Scientist: The target is a GIY-YIG nuclease family protein from Pseudooceanicola: MTDMIDFPLDTKADGTLAHAGTSLRFTLLDSLDQLPDHGGLYVLLGSDPEGLKPLAFGATHSLSRLTRGSDFAAALREGFYAVGIAPAPHGAGAQEIVRALGRRHRAPINTRQEALRAIEAAQLPAEVPLAAE

The starting minibinder is: DEGLSPEERRKKERRRLRRKILKVRRQIRQAKISIEIVEEAREVQTKEHAKKSPGAGRTMYAIANIVLKAVKENLPDLQAEHRELMAQYEALG

This is the structural model for those sequences.
């Protein structure tokens, strides 16, 4: 039996309700060797006595390269237990879905990374000139 | 782009390269931070998992080493990309 985990999607940013019953299903992998060499969505999961908890949601063009990404390093620090994968949706919806899942399920790595990117974006152009200019 | 002067094309390309350079510099910083994070997590998580069983500790250690290898192997590729982008940027200066 292949193990699966479902995550409900959130309401829209303007407060209107999302479609009822909308969930995204991830297939849990038994080992990192099972990460395929195609794109998709992923969830990095931790474990506690009450069950599996999402640490990070993301999208990538290559799931087999996931282990070299910063999400995985952060997940190890947060108590990584398992990885789940899902097909990427059609069109430009993948990042919106990832963002909604991270917010709804309070994934700590997604929250921390958004905060860090906002701080970095505010500082980089003024702080670090290109030395070779 | 046919609608731009040579000088306008040069400035547009320099801005494009600048954005790529800043992005790859961030990726290099993140990779170095990730190495430190994984090395620390390996120590901490191996100990925590070993409390459940010695096999769980060994499994966590192995997983952390797979991740560490992947990050360390990617870092030289990022540094090479950075050098190439800088050379292109300087050639347009």
């Amino acid at each position: 039996m292949t193990d699966m985990i479902d995550f409900p999607l959130d309401t829209k940013a303007d407060g209107t309700l999302a479609h009822a019953g909308t969930s995204l299903r991830f297939t849990l992998l038994d080992s990192l060797d099972q990460l395929p060499d195609h794109g998709g969505l992923y969830v990095l999961l931790g474990s506690d006595p009450e069950g599996l908890k999402p640490l990070a949601f993301g999208a990538t063009h290559s799931l087999s390269r996931l282990t070299r990404g910063s999400d995985f390093a952060a997940a190890l620090r947060e108590g990584f237990y398992a990885v789940g994968i899902a097909p990427a949706p059609h069109g430009a919806g993948a990042q919106e879905i990832v963002r909604a899942l991270g917010r709804r399920h309070r994934a700590p790595i997604n929250t921390r990374q958004e905060a860090l990117r906002a701080i970095e974006a505010a500082q980089l152009p003024a702080e670090v000139p290109l030395a070779a200019e | 782009d046919e609608g731009l002067s040579p000088e306008e094309r040069r400035k547009k390309e320099r801005r494009r390269l600048r954005r790529k350079i800043l992005k790859v510099r961030r990726q290099i910083r993140q990779a170095k931070i990730s190495i430190e994070i994984v090395e620390e997590a390996r120590e901490v998580q191996t100990k925590e998992h070993a409390k459940k069983s010695p096999g769980a500790g060994r499994t966590m250690y192995a997983i952390a080493n797979i991740v560490l290898k992947a990050v360390k192997e990617n870092l030289p590729d990022l540094q090479a990309e950075h050098r190439e982008l800088m050379a292109q940027y300087e050639a347009l200066g």

Colleague: Every structure and outcome here is computed, with effects judged by comparing predicted interfaces, and none is measured.

Scientist: The first round is S34D, in the binder's first helix, where serine only grazes target S70 and A73. True or false: the variant is predicted to outperform the starting design.

Colleague: True, and it becomes the incumbent. D34 hydrogen-bonds to target S70 and packs against S70 and A73, while binder L22 picks up target V128. Aspartate reaches farther than serine, which probably lets it accept that hydrogen bond.

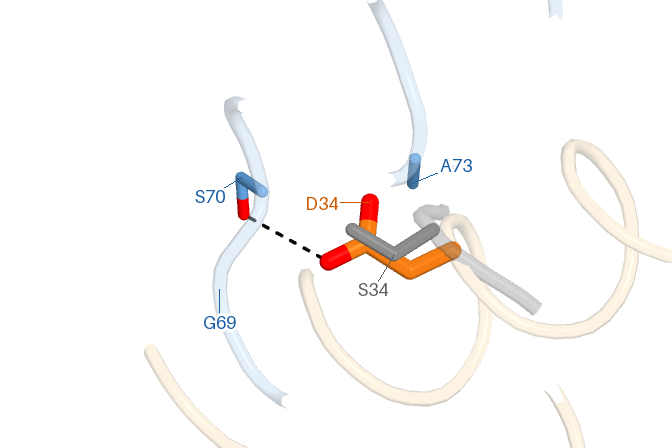
S34D near target G69, S70 and A73, with the old side chain gray, the new one orange and target residues blue. Dashes in these pictures mark polar contacts in a single prediction; a bond that most other predictions lack is treated as absent in the text.

Scientist: Binder Q45, farther along that helix, hydrogen-bonds to the backbone of target R77. What is your best estimate of how Q45M affects binding?

Colleague: It weakens it greatly, by this estimate, and no reliable pose emerges. Methionine is about as long as glutamine but lacks its amide, so the missing hydrogen bond is a likely cause.

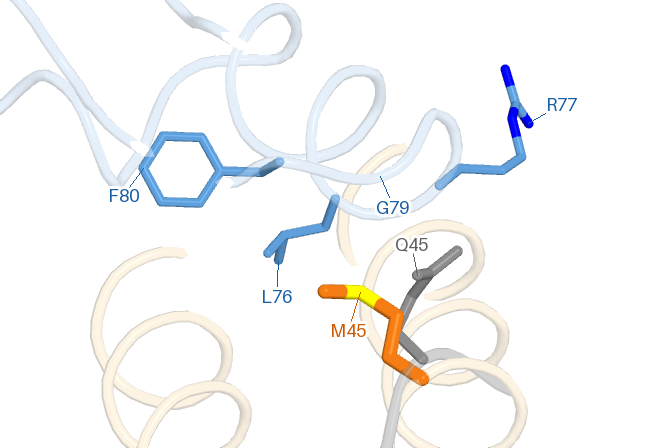
Q45M overlaid on the earlier pose, beside target L76, R77, G79 and F80.

Scientist: Binder R25, also in the first helix, forms a salt bridge with target E133, hydrogen-bonds to the L130 backbone and packs against both residues. Quick check on R25E: gain, loss or wash?

Colleague: A predicted loss. E25 holds no lasting contact, and binder R18 and L22 lose links to target E127 and V128. A negative charge is plausibly unwelcome near this acidic end of the target.

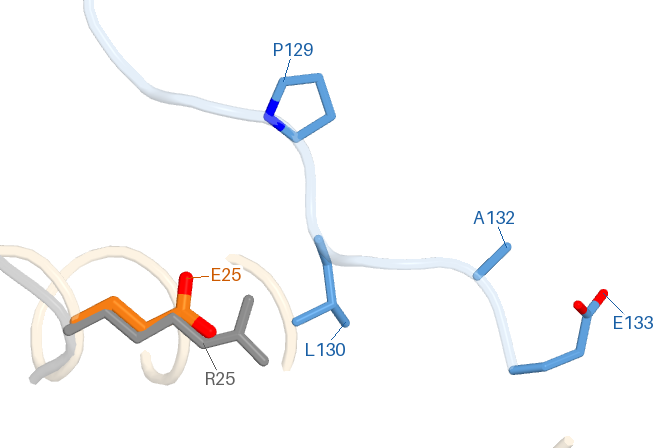
R25E with target P129, L130, A132 and E133.

Scientist: Can R25N, replacing that same arginine, be regarded as beneficial?

Colleague: No, it is predicted to be inconsequential. N25 keeps the hydrogen bond to the target L130 backbone, and binder H82 gains contacts with target L130, A131 and A132. The salt bridge therefore looks dispensable, and glutamate's trouble was probably its charge or the lost hydrogen bond.

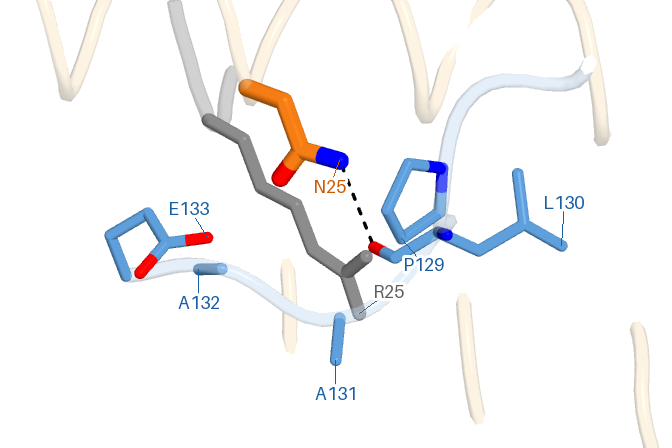
R25N beside target residues P129 through E133.

Scientist: Binder M60, in the second helix, just brushes target L76 and F80. Briefly: M60F and binding?

Colleague: It improves predicted binding and joins S34D in the incumbent. F60 packs against target L76. Binder Q45 and H49 now meet target G79, and H49 hydrogen-bonds to the F80 backbone, though binder L22 leaves target V128. The broad, rigid ring may fill space better and settle the binder against this loop.

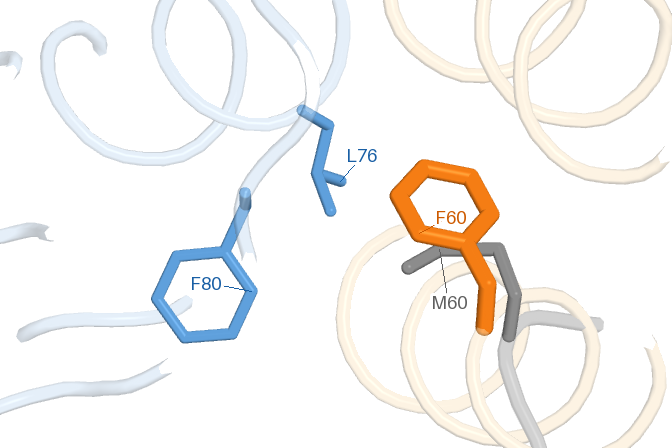
M60F next to target L76 and F80.

Scientist: Next is R18V+Q30E+D34G+A70G. Binder R18 pairs with target E127, hydrogen-bonds to the V128 backbone and touches L130. Binder Q30 skims target S70, D34 holds S70 and A73, and binder A70 rests on target T67 and R68. What is the expected effect?

Colleague: It is expected to diminish binding sharply. V18 packs on target E127 and V128 without the polar links, and E30 still skims S70. The glycines scarcely reach target A73 and R68, and binder I37 loses A73. Glycine removes packing surface and tends to destabilize helices, but no single mutation can be blamed.

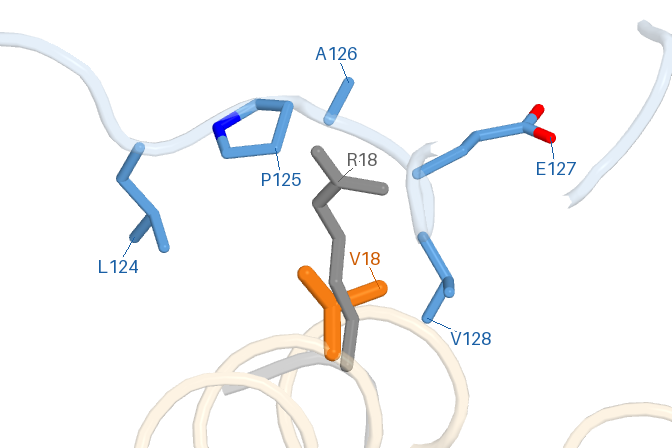
R18V with target L124 through V128, the old binder overlaid on the new pose.

Scientist: Binder E40, in the first helix, has no persistent target contact. True or false: E40P would beat the incumbent.

Colleague: False, it is predicted to fall far behind. P40 makes no lasting contact either, but the pose shifts: binder D34 loses target S70, and binder R18 trades target E127 for Q123 and L124. Proline cannot donate a backbone hydrogen bond, so it probably distorts the helix carrying several interface residues.

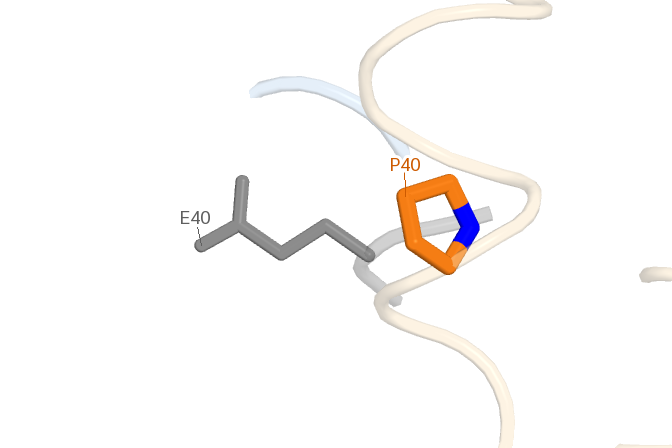
E40P, the old binder overlaid on the new pose, with no target residue near enough to draw.

Scientist: Binder N74, in the second helix, hydrogen-bonds to target R68 and packs against it. Would you estimate that N74A strengthens, weakens or preserves binding?

Colleague: It preserves it, by this estimate, and the incumbent stays. A74 still packs against R68, although the hydrogen bond goes and binder A70 loses its R68 contact. That bond apparently adds little, or alanine's preference for helices compensates.

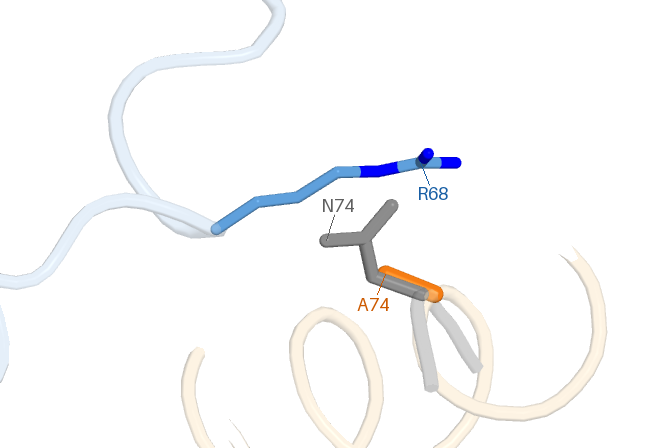
N74A beside target R68.

Scientist: Now V38F+Q45M+A64I+Y89K. Binder V38 packs against target A73 and L76, Q45 holds the R77 backbone and touches G79, A64 grazes L76, and Y89 lies against L130. Gain, loss or wash?

Colleague: A large predicted loss, with no dependable pose. Bulkier side chains at 38 and 64 might crowd target L76. However, Q45M already did comparable damage alone, so this says little about the other mutations.

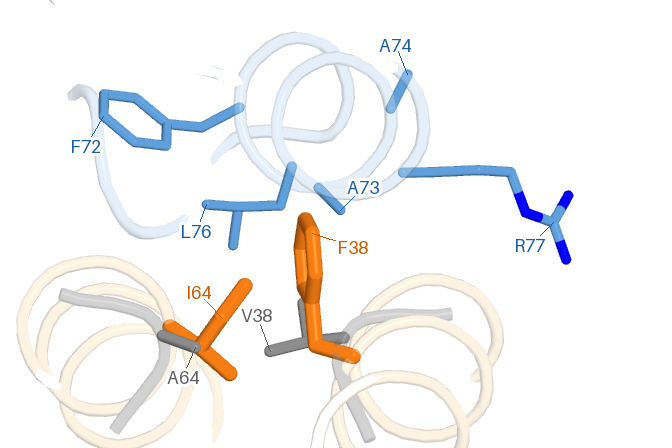
V38F and A64I overlaid on the earlier pose, near target F72, A73, L76 and R77.

Scientist: Consider H49F+I63T+N74H+Y89S. Binder H49 touches target G79 and hydrogen-bonds to the F80 backbone. Binder I63 packs against target F80, N74 hydrogen-bonds to R68, and Y89 meets L130. Is the set beneficial?

Colleague: Yes, it is predicted to be beneficial, and all four enter the incumbent. F49, T63 and H74 keep packing against target G79, F80 and R68, respectively. The hydrogen bonds from 49 and 74 disappear, and S89 has no stable contact. These contacts don't explain the gain, and no mutation can be credited individually.

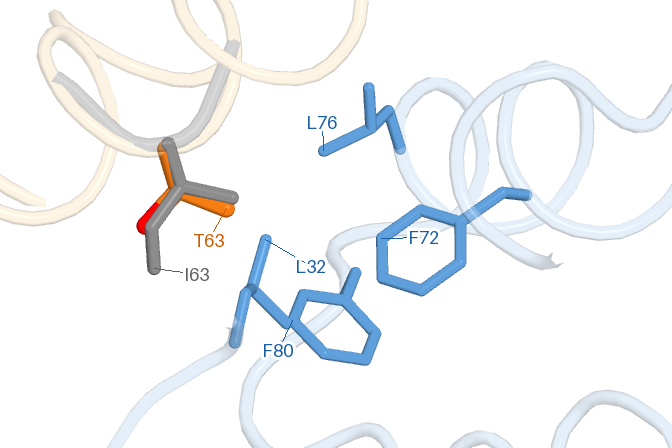
I63T among target L32, F72, L76 and F80.

Scientist: Briefly: E39K+E43R+N65D+H74R and binding? Binder H74 packs against target R68, while E39, E43 and N65 have no regular partners.

Colleague: It severely impairs predicted binding. The binder takes a different pose, with none of the new residues in steady contact. R74 might repel target R68, but every mutation here alters charge, so the cause remains uncertain.

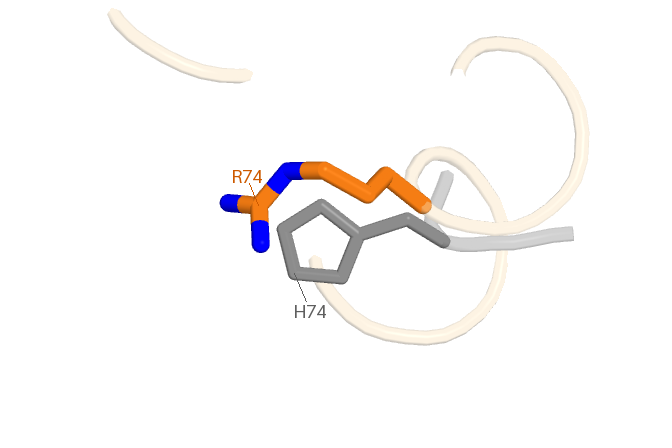
H74R, the old binder overlaid on the new pose, with no target residue within drawing range.

Scientist: Binder A70, in the second helix, sits against target T67 and R68. I need a short answer: what is the expected effect of A70M?

Colleague: It is expected to diminish binding greatly. The pose changes, and M70 finds no lasting partner. The helix probably lies too close to the target here to accommodate a long side chain.

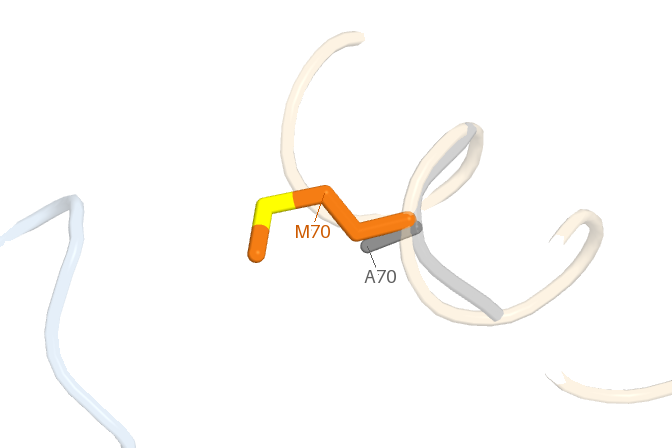
A70M, the old binder overlaid on the new pose, with no target residue close enough to show.

Scientist: Binder K52, late in the first helix, lightly touches S47 on a target strand. True or false: K52E would outperform the incumbent.

Colleague: False, the two are predicted to tie. E52 gives up that faint contact. The position seems peripheral enough to tolerate a charge reversal.

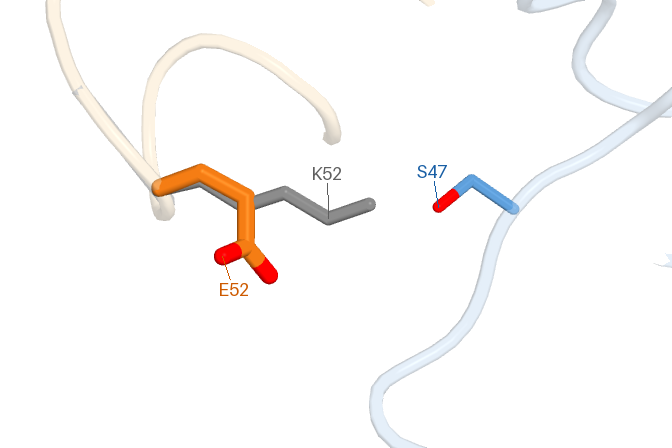
K52E near target S47.

Scientist: Q45M comes up on the current incumbent, where binder Q45 hydrogen-bonds to the target R77 backbone and packs against G79. What is your best estimate?

Colleague: It weakens binding greatly, by this estimate. The pose shifts, and M45 lands on target F80 and Y81. That hydrophobic packing does not appear to replace the amide's hydrogen bond, which probably helps hold the binder in register.

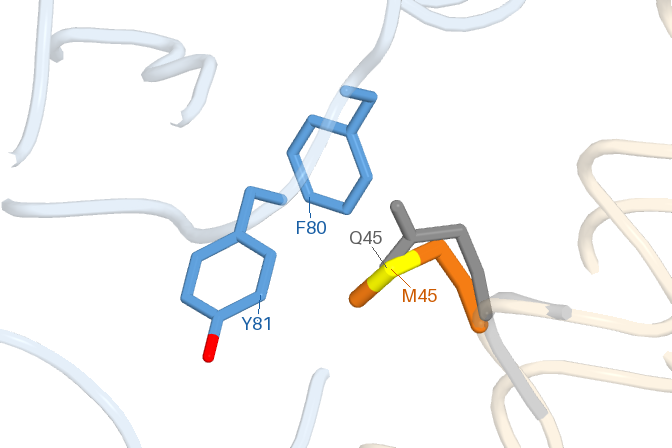
Q45M with target F80 and Y81, the old binder overlaid on the new pose.

Scientist: Binder A62, in the second helix, has no consistent target contact. Is A62R a gain, loss or wash?

Colleague: A predicted wash. R62 finds no partner either, and presumably points into solvent, where its size and charge matter little.

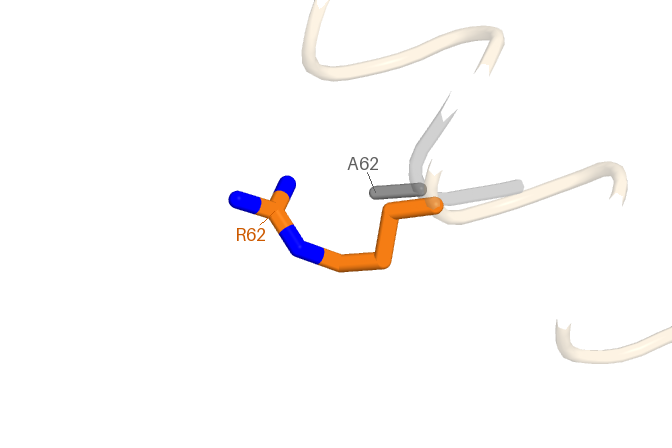
A62R, with no target residue near enough to appear.

Scientist: Can E39K+F49K+V71I+P76A be regarded as beneficial? Binder F49 rests on target G79 and V71 on target R68, while binder E39 and P76 make no sustained contact.

Colleague: No, it is inconsequential in the prediction, so none is kept. K49 packs against target G79 and hydrogen-bonds to its backbone, I71 retains R68, and K39 and A76 remain without partners. Position 49 seems not to require a ring, although opposing effects could cancel within the set.

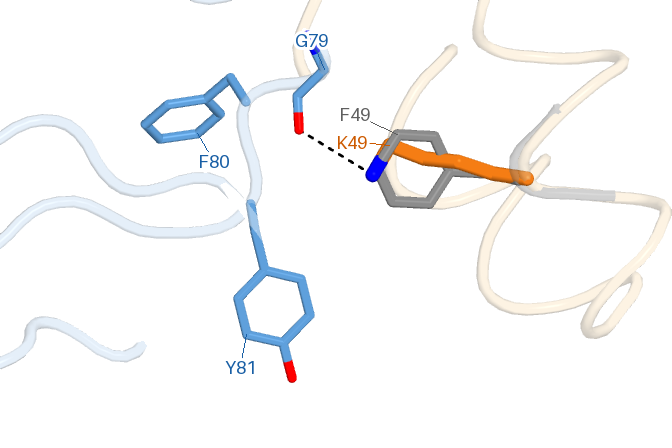
F49K beside target G79, F80 and Y81.

Scientist: Binder F60 packs against target L76. Briefly: F60L and binding?

Colleague: It badly impairs predicted binding, leaving no trustworthy pose. Both leucine and methionine fare worse than phenylalanine here, which suggests that being hydrophobic is not enough and that the ring's size and flat shape matter.

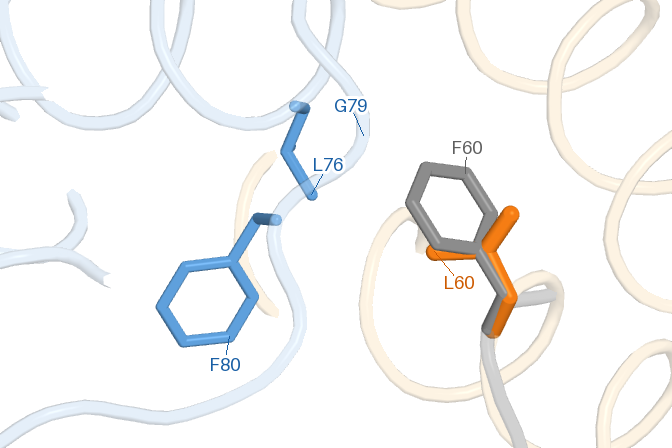
F60L overlaid on the earlier pose, near target L76, G79 and F80.

Scientist: Binder I37, in the first helix, packs against target A73 and R77. What effect is expected from I37Y?

Colleague: It is expected to diminish binding. Y37 keeps target R77 but loses A73, and a new contact between binder L22 and target V128 does not make up for it. Compact, branched isoleucine probably fits this helical surface better than a long ring.

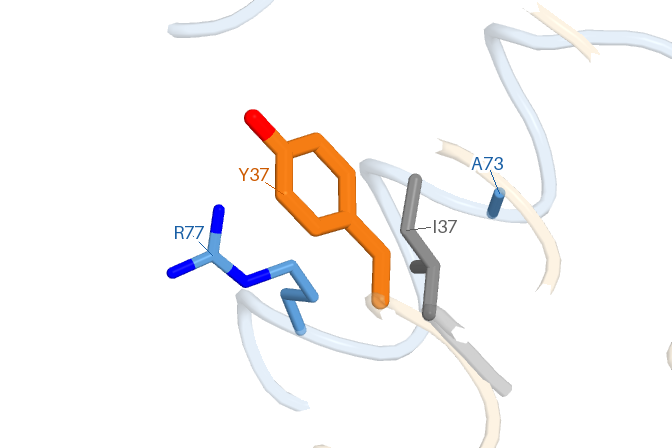
I37Y against target A73 and R77.

Scientist: Which design comes out best overall?

Colleague: The one carrying S34D+H49F+M60F+I63T+N74H+Y89S. It has a confidently modelled interface and is predicted to bind far better than the start: DEGLSPEERRKKERRRLRRKILKVRRQIRQAKIDIEIVEEAREVQTKEFAKKSPGAGRTFYATANIVLKAVKEHLPDLQAEHRELMAQSEALG

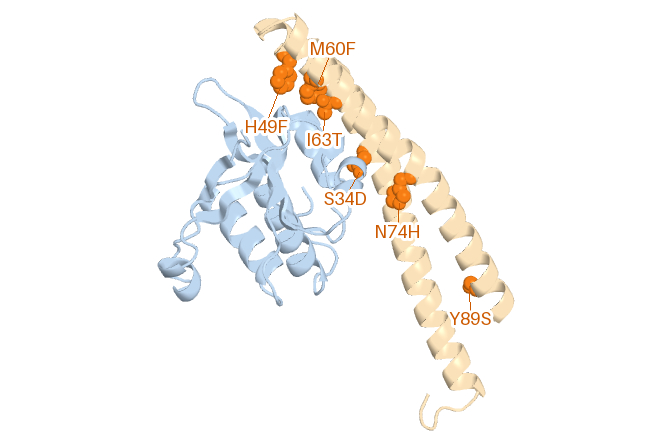
The final complex, with the target pale blue, the binder pale orange and side chains that differ from the start as orange spheres.

Scientist: So what does this target want from a binder?

Colleague: The predictions favor two intact helices covering the target from T67 to F80. On the binder's first helix, they favor aspartate at 34 to hydrogen-bond with target S70, and glutamine at 45 to reach the R77 backbone. Between them, compact hydrophobic I37, V38 and A41 cover target A73, L76 and R77.

On the second helix, they favor phenylalanine at 60 against target L76 and a small alanine at 70 against target T67 and R68. Binder T63, I66 and V67 add packing on target F80, L32 and F72, respectively, though none was tested alone. Binder positions 49, 52, 62 and 74 look more forgiving.

The predictions argue against proline at binder position 40, methionine at 45 or 70, leucine at 60, tyrosine at 37, and a negative charge at 25 near the target's acidic tail.